# Nanobody variants against a DUF4272 domain-containing protein

The target is a DUF4272 domain-containing protein from the Telluria group, and the sequence shown may be just one domain of it. The site spans helices and loops, mixing aromatic side chains with charged ones, many of them acidic.

Target sequence: MEYLKSQNEEQLRALGVGVNLHLPCIESLEEVEPRSASDVAKQLVALSYMIRIGYDYPIAEAREGLAQLEILDILGSTAKKILESGELTEQQKIDLTWQAEAAQSLAWALGMTELDHTRPCDEDLADRTPFGEGEREFIQAAQLRPMSEIQQQVDLIYRMHWYAVNCRLVGEACVLNESIIRERRRALDWMYGVAEDWDQVPMDT

Starting nanobody (VHH): QVQLQESGGGLVQAGGSLRLSCAASGSSSSIYAITWYRQAPGKQREWVATMLTIRNILYASSVEGRFTLSRDNAKNTVYLQMNSLKPEDTAVYYCNLRRFGDNYWGQGTQVTVSS

Folding the sequences together gives this model.
């Protein structure tokens, strides 16, 4: 774990990202239960529906689609409440559209795209995930990148998140967008198994 | 800041066609999900269509098959082609641009469909 930490600290310096040497190593693979490729694919498909709700796609149609796919259980508690109530606030719409950044991380883990933390998610990300057709085949065929690569990104995003928060707290400009980093960390921590519920990702840095 | 300008509204007979335009300009005018809404007098604003990408377009059931979104990237403009217009399509049509945390509206363009 110390080797992973020191390698990522070197990568941060190359990106112009400040390093906090006091941040600990992340959990080892023996300390976590990573999600399966099937679970990651289910979450990506579910997010594709939830993001569209943020753009006013009908909630009832999204709920029906997710129920037919039998993937409602992959969702966090906030998303389940939205689907059950059929209502959401303007802030919740904004929050759902930000989950495109979490979707970028899931898509990366499935080998579908690249993950560059200095840039927003792909503008065409929606074209790479099934919606309304082909979801079951997508989930069934899903394969993850090696868990060592996912682990490296979990460690990297943890350290990046500290820097983005620190920049905000001290009033300094940051090469990273805190909201992008936060949503990508949500996905990475969830995939690695450090968070049980999508909504319970630690936001303490 | 992004500025949106709708155009192309007017009066048309039932069965006719109109094409609305939503042109985006400003310091950050790159594409994001462009959405059309409409509001008839005395009614709540109704979602019409959203272009997530040129290949991922969502339509309300009331307009599907009759309305088509398209895009001209060079002009940073989204078009709403409205065919087989009905009197119930009469409304002020608004375009909306959402970028994570940002929400921009045009001023609206009137569409009137006479029977």
């Amino acid at each position: 774990m110390e080797y992973l930490k020191s390698q990522n600290e070197e990568q941060l310096r190359a990106l112009g990202v400040g390093v906090n040497l006091h941040l600990p190593c992340i959990e080892s693979l023996e300390e976590v239960e990573p999600r399966s490729a099937s679970d990651v694919a289910k979450q990506l498909v579910a997010l594709s529906y939830m993001i569209r709700i943020g753009y006013d796609y009908p909630i009832a149609e999204a709920r029906e689609g997710l129920a037919q796919l039998e993937i409602l259980d992959i969702l966090g508690s906030t998303a389940k409440k939205i689907l059950e109530s059929g209502e959401l606030t303007e802030q919740q719409k904004i929050d759902l559209t930000w989950q495109a950044e979490a979707a970028q991380s899931l898509a990366w883990a499935l080998g579908m795209t690249e993950l560059d933390h200095t840039r927003p998610c792909d503008e065409d990300l929606a074209d790479r995930t099934p919606f309304g057709e082909g979801e079951r085949e997508f989930i069934q065929a899903a394969q993850l990148r090696p868990m060592s690569e996912i682990q490296q990104q979990v460690d990297l995003i943890y350290r990046m998140h500290w820097y983005a928060v620190n920049c905000r707290l001290v009033g300094e400009a940051c090469v990273l967008n805190e909201s992008i980093i936060r949503e990508r960390r949500r996905a990475l921590d969830w995939m690695y198994g450090v968070a049980e519920d999508w909504d319970q990702v630690p936001m303490d840095t | 800041q992004v500025q949106l300008q709708e155009s192309g509204g007017g009066l048309v007979q039932a069965g006719g066609s109109l094409r609305l335009s939503c042109a985006a300009s400003g310091s950050s005018s790159s594409i994001y999900a462009i959405t059309w809404y409409r509001q008839a007098p005395g009614k709540q604003r109704e979602w019409v269509a959203t272009m997530l990408t040129i290949r991922n377009i969502l339509y309300a059931s009331s307009v599907e098959g009759r309305f088509t979104l398209s895009r001209d990237n060079a002009k940073n403009t989204v078009y709403l082609q409205m065919n087989s217009l009905k009197p119930e399509d009469t409304a002020v049509y608004y375009c909306n641009l959402r970028r994570f945390g940002d929400n921009y509206w045009g001023q609206g363009t009137q569409v009137t469909v006479s029977s």

Numbering runs sequentially along each chain and does not follow an antibody scheme. All structures and binding outcomes here are computed predictions, not measurements.

In the starting design, the binder's CDR2 lies against target Arg52, Tyr55 and Asp127, while its framework meets target Asp56 and Pro58. CDR3 reaches from target Gly54 to Thr97 and Trp98. Each variant is made from the running best and compared with it.

## R98K+F100K

This pair of CDR3 changes is computed to be strongly unfavorable. Binder Arg98 hydrogen-bonds to the backbone of target Gly54, rests on Tyr55 and forms a salt bridge with Asp56. Binder Phe100 lies against target Thr97, Trp98 and Cys121. With lysines in their place, the binder has no reliable predicted placement. Losing either the branched guanidinium group or the aromatic ring could be responsible.

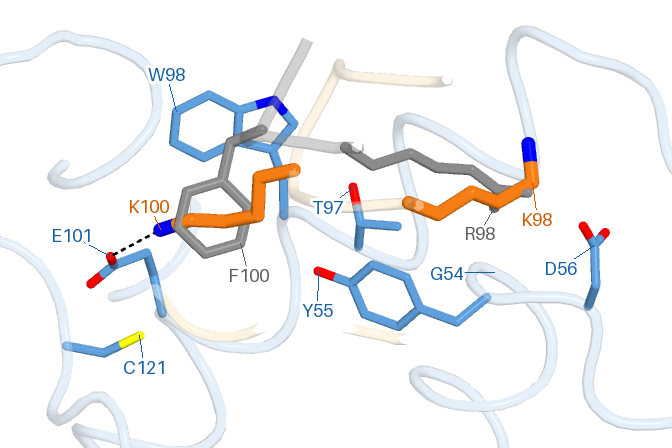
R98K+F100K, with old side chains in gray, new ones in orange and target residues, including Tyr55, Asp56 and Trp98, in blue. Each close-up shows one of several predicted models, with close polar atoms joined by dashes; a bond that most other predictions lack is treated as absent in the text.

## T53E

T53E, in CDR2, is computed to be unfavorable. Binder Thr53 touches target Asp127 and hydrogen-bonds to it, whereas the glutamate variant cannot be positioned with confidence. A hydroxyl can donate a hydrogen bond to aspartate, but another carboxylate would probably be repelled.

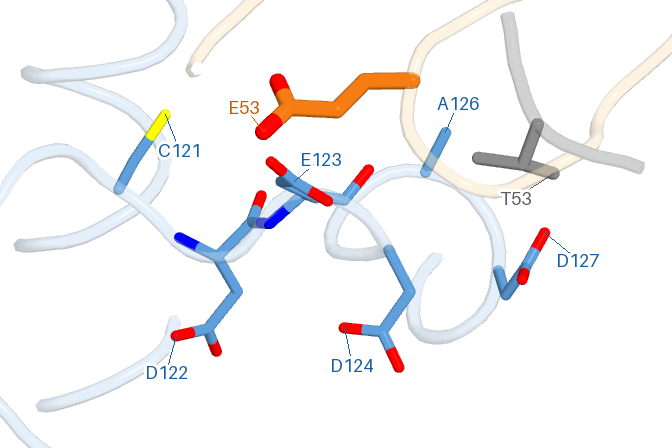
T53E laid onto the earlier design's pose, near target Glu123, Asp124 and Asp127.

## T35W

Tryptophan at binder position 35 is computed to be highly unfavorable. The original CDR1 threonine only grazes target Tyr55, and the variant yields no dependable arrangement of the complex. A light contact need not mean spare room: the indole may simply be too large.

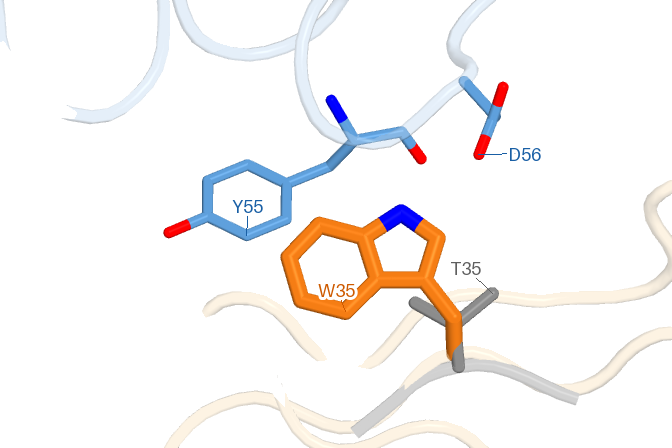
T35W overlaid on the earlier design's pose, beside target Tyr55 and Asp56.

## Y32W+F100Y

Together, these changes are computed to be favorable, and both enter the running best. Binder position 32, in CDR1, makes no persistent target contact with either side chain. Binder Tyr100 keeps a ring against target Thr97 and Trp98, and trades the contact with Cys121 for packing and a hydrogen bond with Glu101. The added hydroxyl is a plausible source of the gain, although this variant cannot separate the changes.

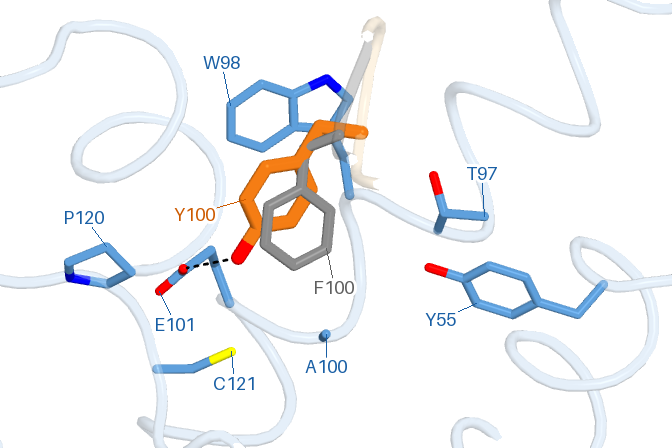
F100Y among target Thr97, Trp98, Glu101 and Cys121.

## I54P

I54P is computed to be favorable and is carried forward. Neither isoleucine nor proline steadily touches the target here, so contacts do not explain the result. Proline restricts the backbone and may help hold CDR2 in a suitable shape.

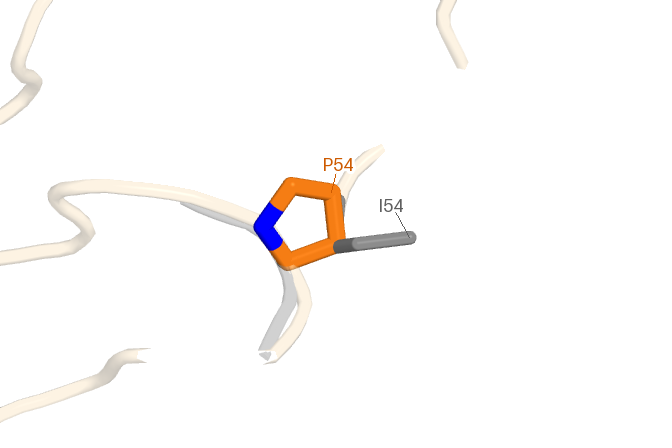
I54P, with no target residue near enough to be drawn.

## Y100V

Valine at binder position 100 is computed to be strongly unfavorable. Of the tyrosine's partners, target Thr97, Trp98 and Glu101, it retains only Trp98. The short, branched side chain apparently cannot span this patch, and it has no donor to offer the carboxylate.

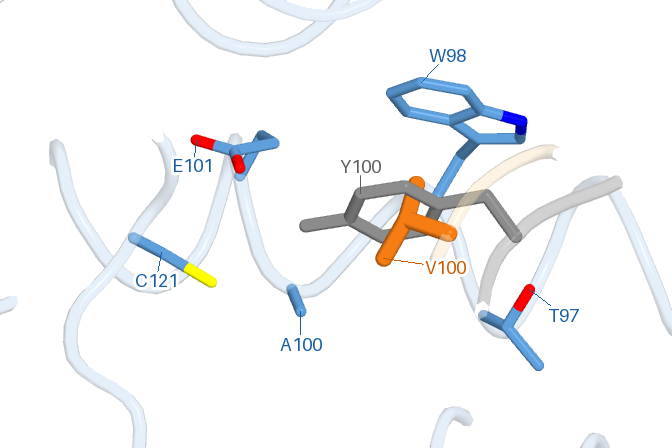
Y100V beside target Thr97, Trp98 and Glu101.

## Y100K

The computed effect of Y100K is very unfavorable. Where binder Tyr100 sits against target Thr97, Trp98 and Glu101, the lysine variant gives no trustworthy binding geometry. Lysine could in principle pair with the glutamate, but a flexible, charged chain seems a poor substitute for a flat ring.

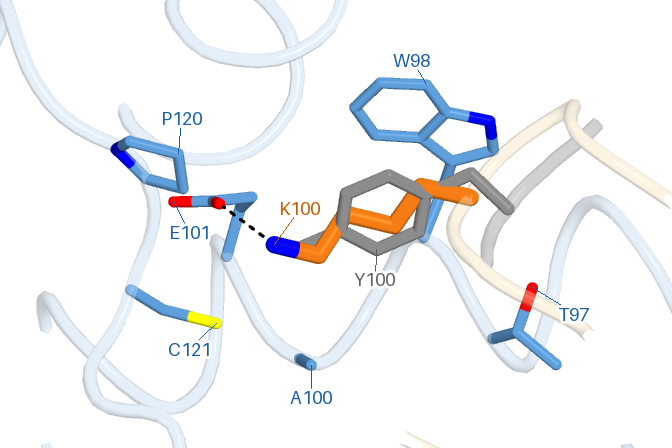
Y100K with target Thr97, Trp98, Glu101 and Pro120.

## T53Y

Replacing binder Thr53 with tyrosine is computed to be highly unfavorable. Threonine hydrogen-bonds to target Asp127, while the variant's placement is too uncertain to assign contacts. Tyrosine also has a hydroxyl, but carries it much farther from the backbone, which suggests that size and reach matter here as well as chemistry.

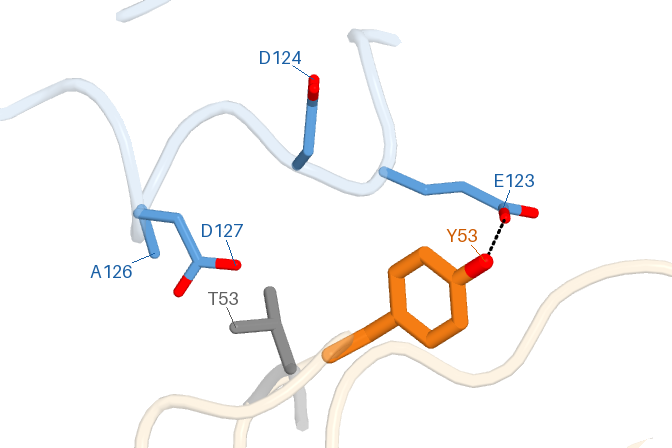
T53Y near target Glu123, Asp124, Ala126 and Asp127.

## S28I

S28I, in CDR1, is computed to be roughly neutral, so the running best keeps serine. Neither side chain has a lasting contact with the target. Elsewhere, packing is lost between binder Thr50 and target Tyr55, and between binder Tyr100 and target Glu101, at no evident cost.

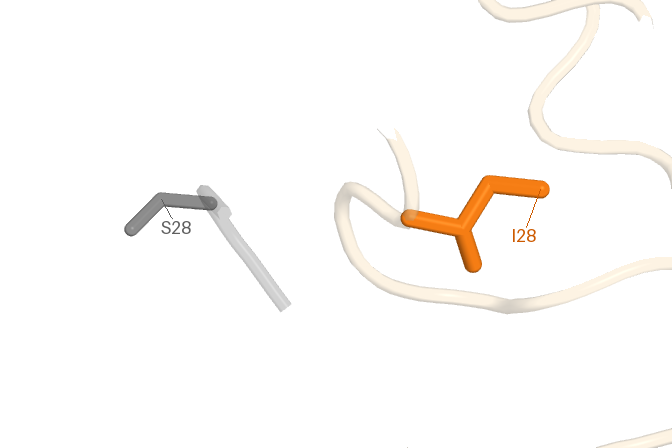
S28I, with the old binder laid onto the new pose and no target residue close enough to show.

## A33P+N56S

This combination is computed to be unfavorable. In CDR1, binder Pro33 rests on target Tyr55 as alanine does. In CDR2, binder Asn56 hydrogen-bonds to target Arg52 and Asp127 and touches Ala126, but serine keeps only the bond to Asp127. Its shorter reach may explain the decline, though an effect of proline on the backbone cannot be excluded.

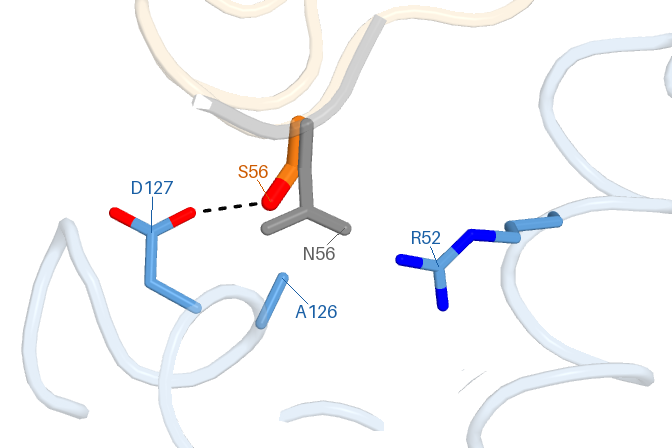
N56S beside target Arg52, Ala126 and Asp127.

## N56Q

Glutamine at binder position 56 is computed to make little difference, and asparagine stays. The longer amide preserves the hydrogen bond to target Arg52 and the contact with Ala126, while touching Asp127 without bonding to it. That particular bond therefore seems dispensable when the other interactions remain.

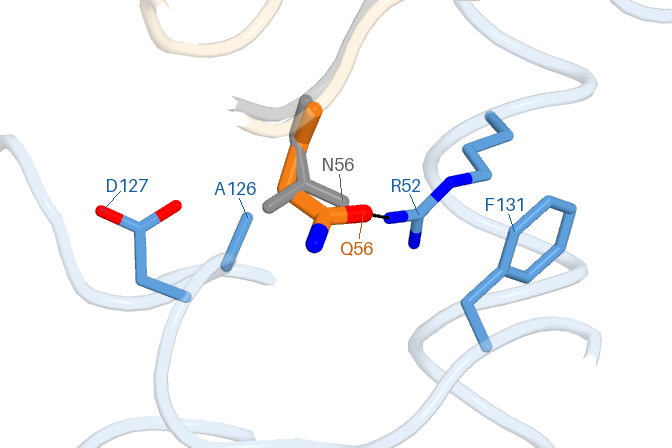
N56Q among target Arg52, Ala126, Asp127 and Phe131.

## N56S+G101W

N56S with G101W is computed to be strongly unfavorable. Binder Ser56 again holds target Asp127 but loses Arg52 and Ala126. In CDR3, binder Gly101 only brushes target Ile94 and Trp98, whereas tryptophan lies against Trp98. Despite that contact, its bulk or the loss of glycine's flexibility may strain the loop. Neither change is tested alone, so their shares of the loss are unknown.

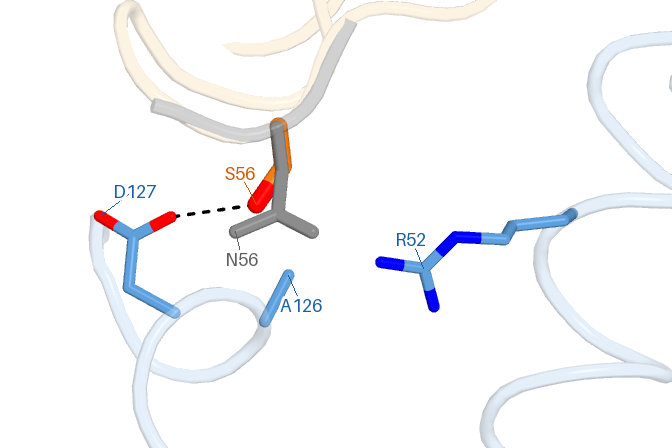
The N56S change of this pair, with target Arg52, Ala126 and Asp127.

## L58I

The computed outcome of L58I is essentially unchanged, and leucine is retained. In this background, either side chain at this CDR2 position lies against target Arg52 and Tyr57. The surface appears to accept both branching patterns.

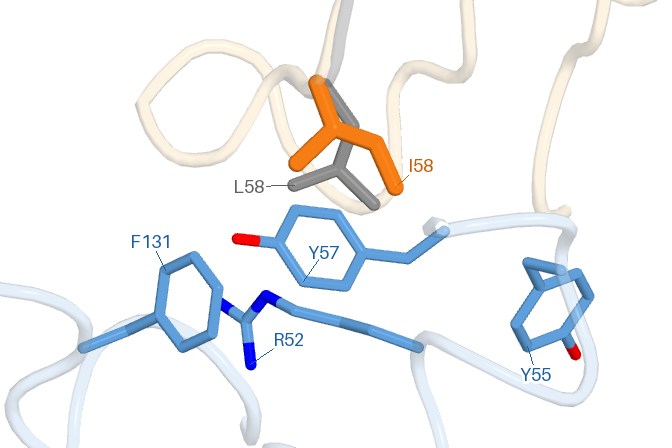
L58I near target Arg52, Tyr55, Tyr57 and Phe131.

## W32Y

Returning binder position 32 to tyrosine is computed to be favorable, and this variant becomes the running best. Neither ring steadily engages the target, so the effect is presumably indirect; binder Trp47, in the framework, gains a contact with target Tyr57. The result also suggests that F100Y supplies the benefit in Y32W+F100Y.

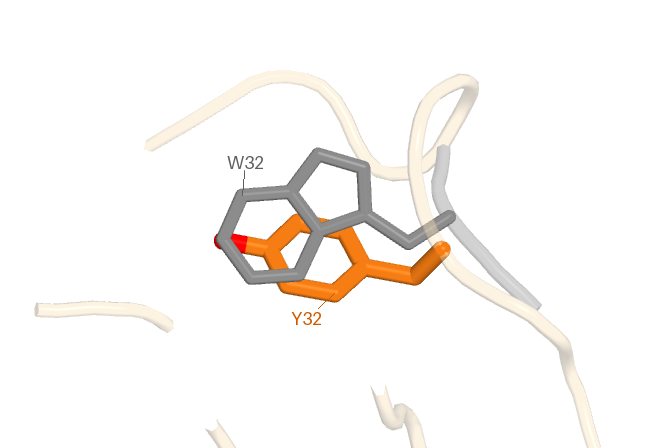
W32Y, with no target residue within drawing distance.

## Y100R

Arginine at binder position 100 is computed to be unfavorable. Like tyrosine, it lies against target Thr97 and Trp98. It also hydrogen-bonds to the Thr97 backbone and forms a salt bridge with target Glu101. Elsewhere, binder Arg55 gains a salt bridge with target Asp127 and binder Asn56 bonds to the backbone of target Ala126, while binder Arg98 approaches the like charge of target Lys93.

Added polar contacts thus do not guarantee better predicted binding. The flat guanidinium may partly imitate a ring, which would fit a milder loss than with valine or lysine.

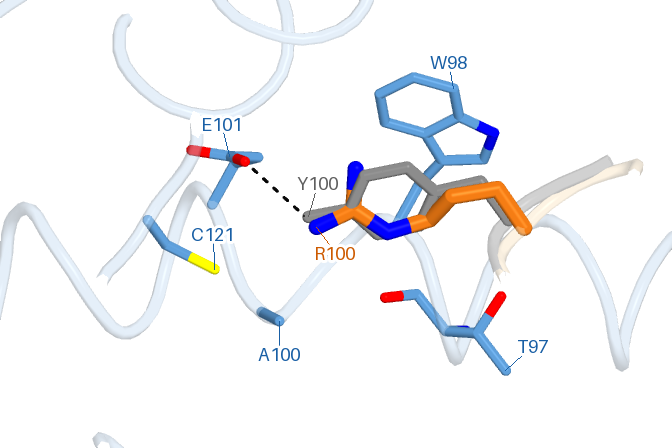
Y100R beside target Thr97, Trp98 and Glu101.

## I31A+T53V

Made together, these changes are computed to be very unfavorable. Binder Ile31, in CDR1, contacts target Glu123, and binder Thr53 hydrogen-bonds to target Asp127; the variant has no reliably modelled complex. Alanine offers less packing surface, and valine resembles threonine in shape but lacks its hydroxyl. Either loss, or both, could matter.

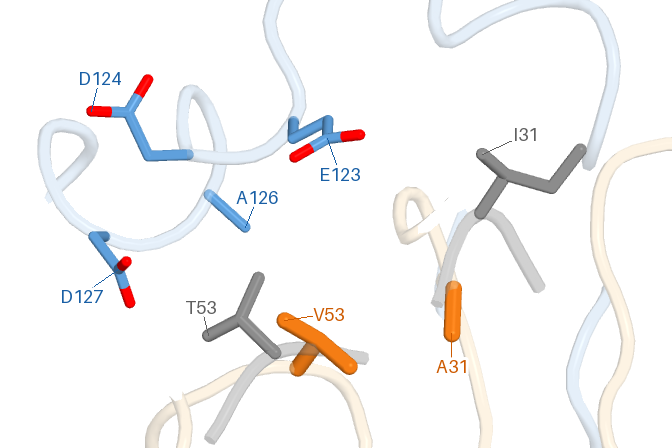
I31A+T53V near target Glu123, Asp124, Ala126 and Asp127.

## What the target wants from a binder

The overall best design is the W32Y variant, which differs from the start by I54P+F100Y. It is computed to be far more favorable than the start, with a confidently predicted interface.

Final sequence: QVQLQESGGGLVQAGGSLRLSCAASGSSSSIYAITWYRQAPGKQREWVATMLTPRNILYASSVEGRFTLSRDNAKNTVYLQMNSLKPEDTAVYYCNLRRYGDNYWGQGTQVTVSS

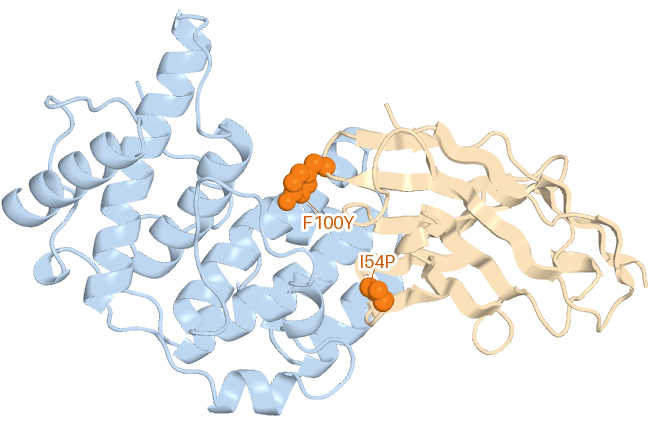
The whole final complex, with the target in pale blue, the binder in pale orange and the side chains changed by I54P+F100Y as orange spheres.

The predictions favor an aromatic ring at binder position 100 against target Thr97 and Trp98, apparently best as a tyrosine that also bonds to Glu101. In CDR2, they favor the small hydrogen-bond donor Thr53 facing target Asp127, proline at 54, an amide at 56 that reaches target Arg52, and leucine or isoleucine at 58. In CDR1, tyrosine is preferred to tryptophan at 32.

Binder Ala33, Tyr37, Trp47, Thr50 and Arg98 cover the target stretch from Gly54 to Pro58, and binder Ile31 meets target Glu123. None is varied alone, so the case for keeping them rests mainly on their modelled contacts.

The predictions disfavor tryptophan at binder position 35, acidic or bulky side chains at 53, and short or positively charged replacements for the ring at 100. Serine at 56, valine at 53 and tryptophan at 101 also warrant caution, though each appears only in unfavorable pairs.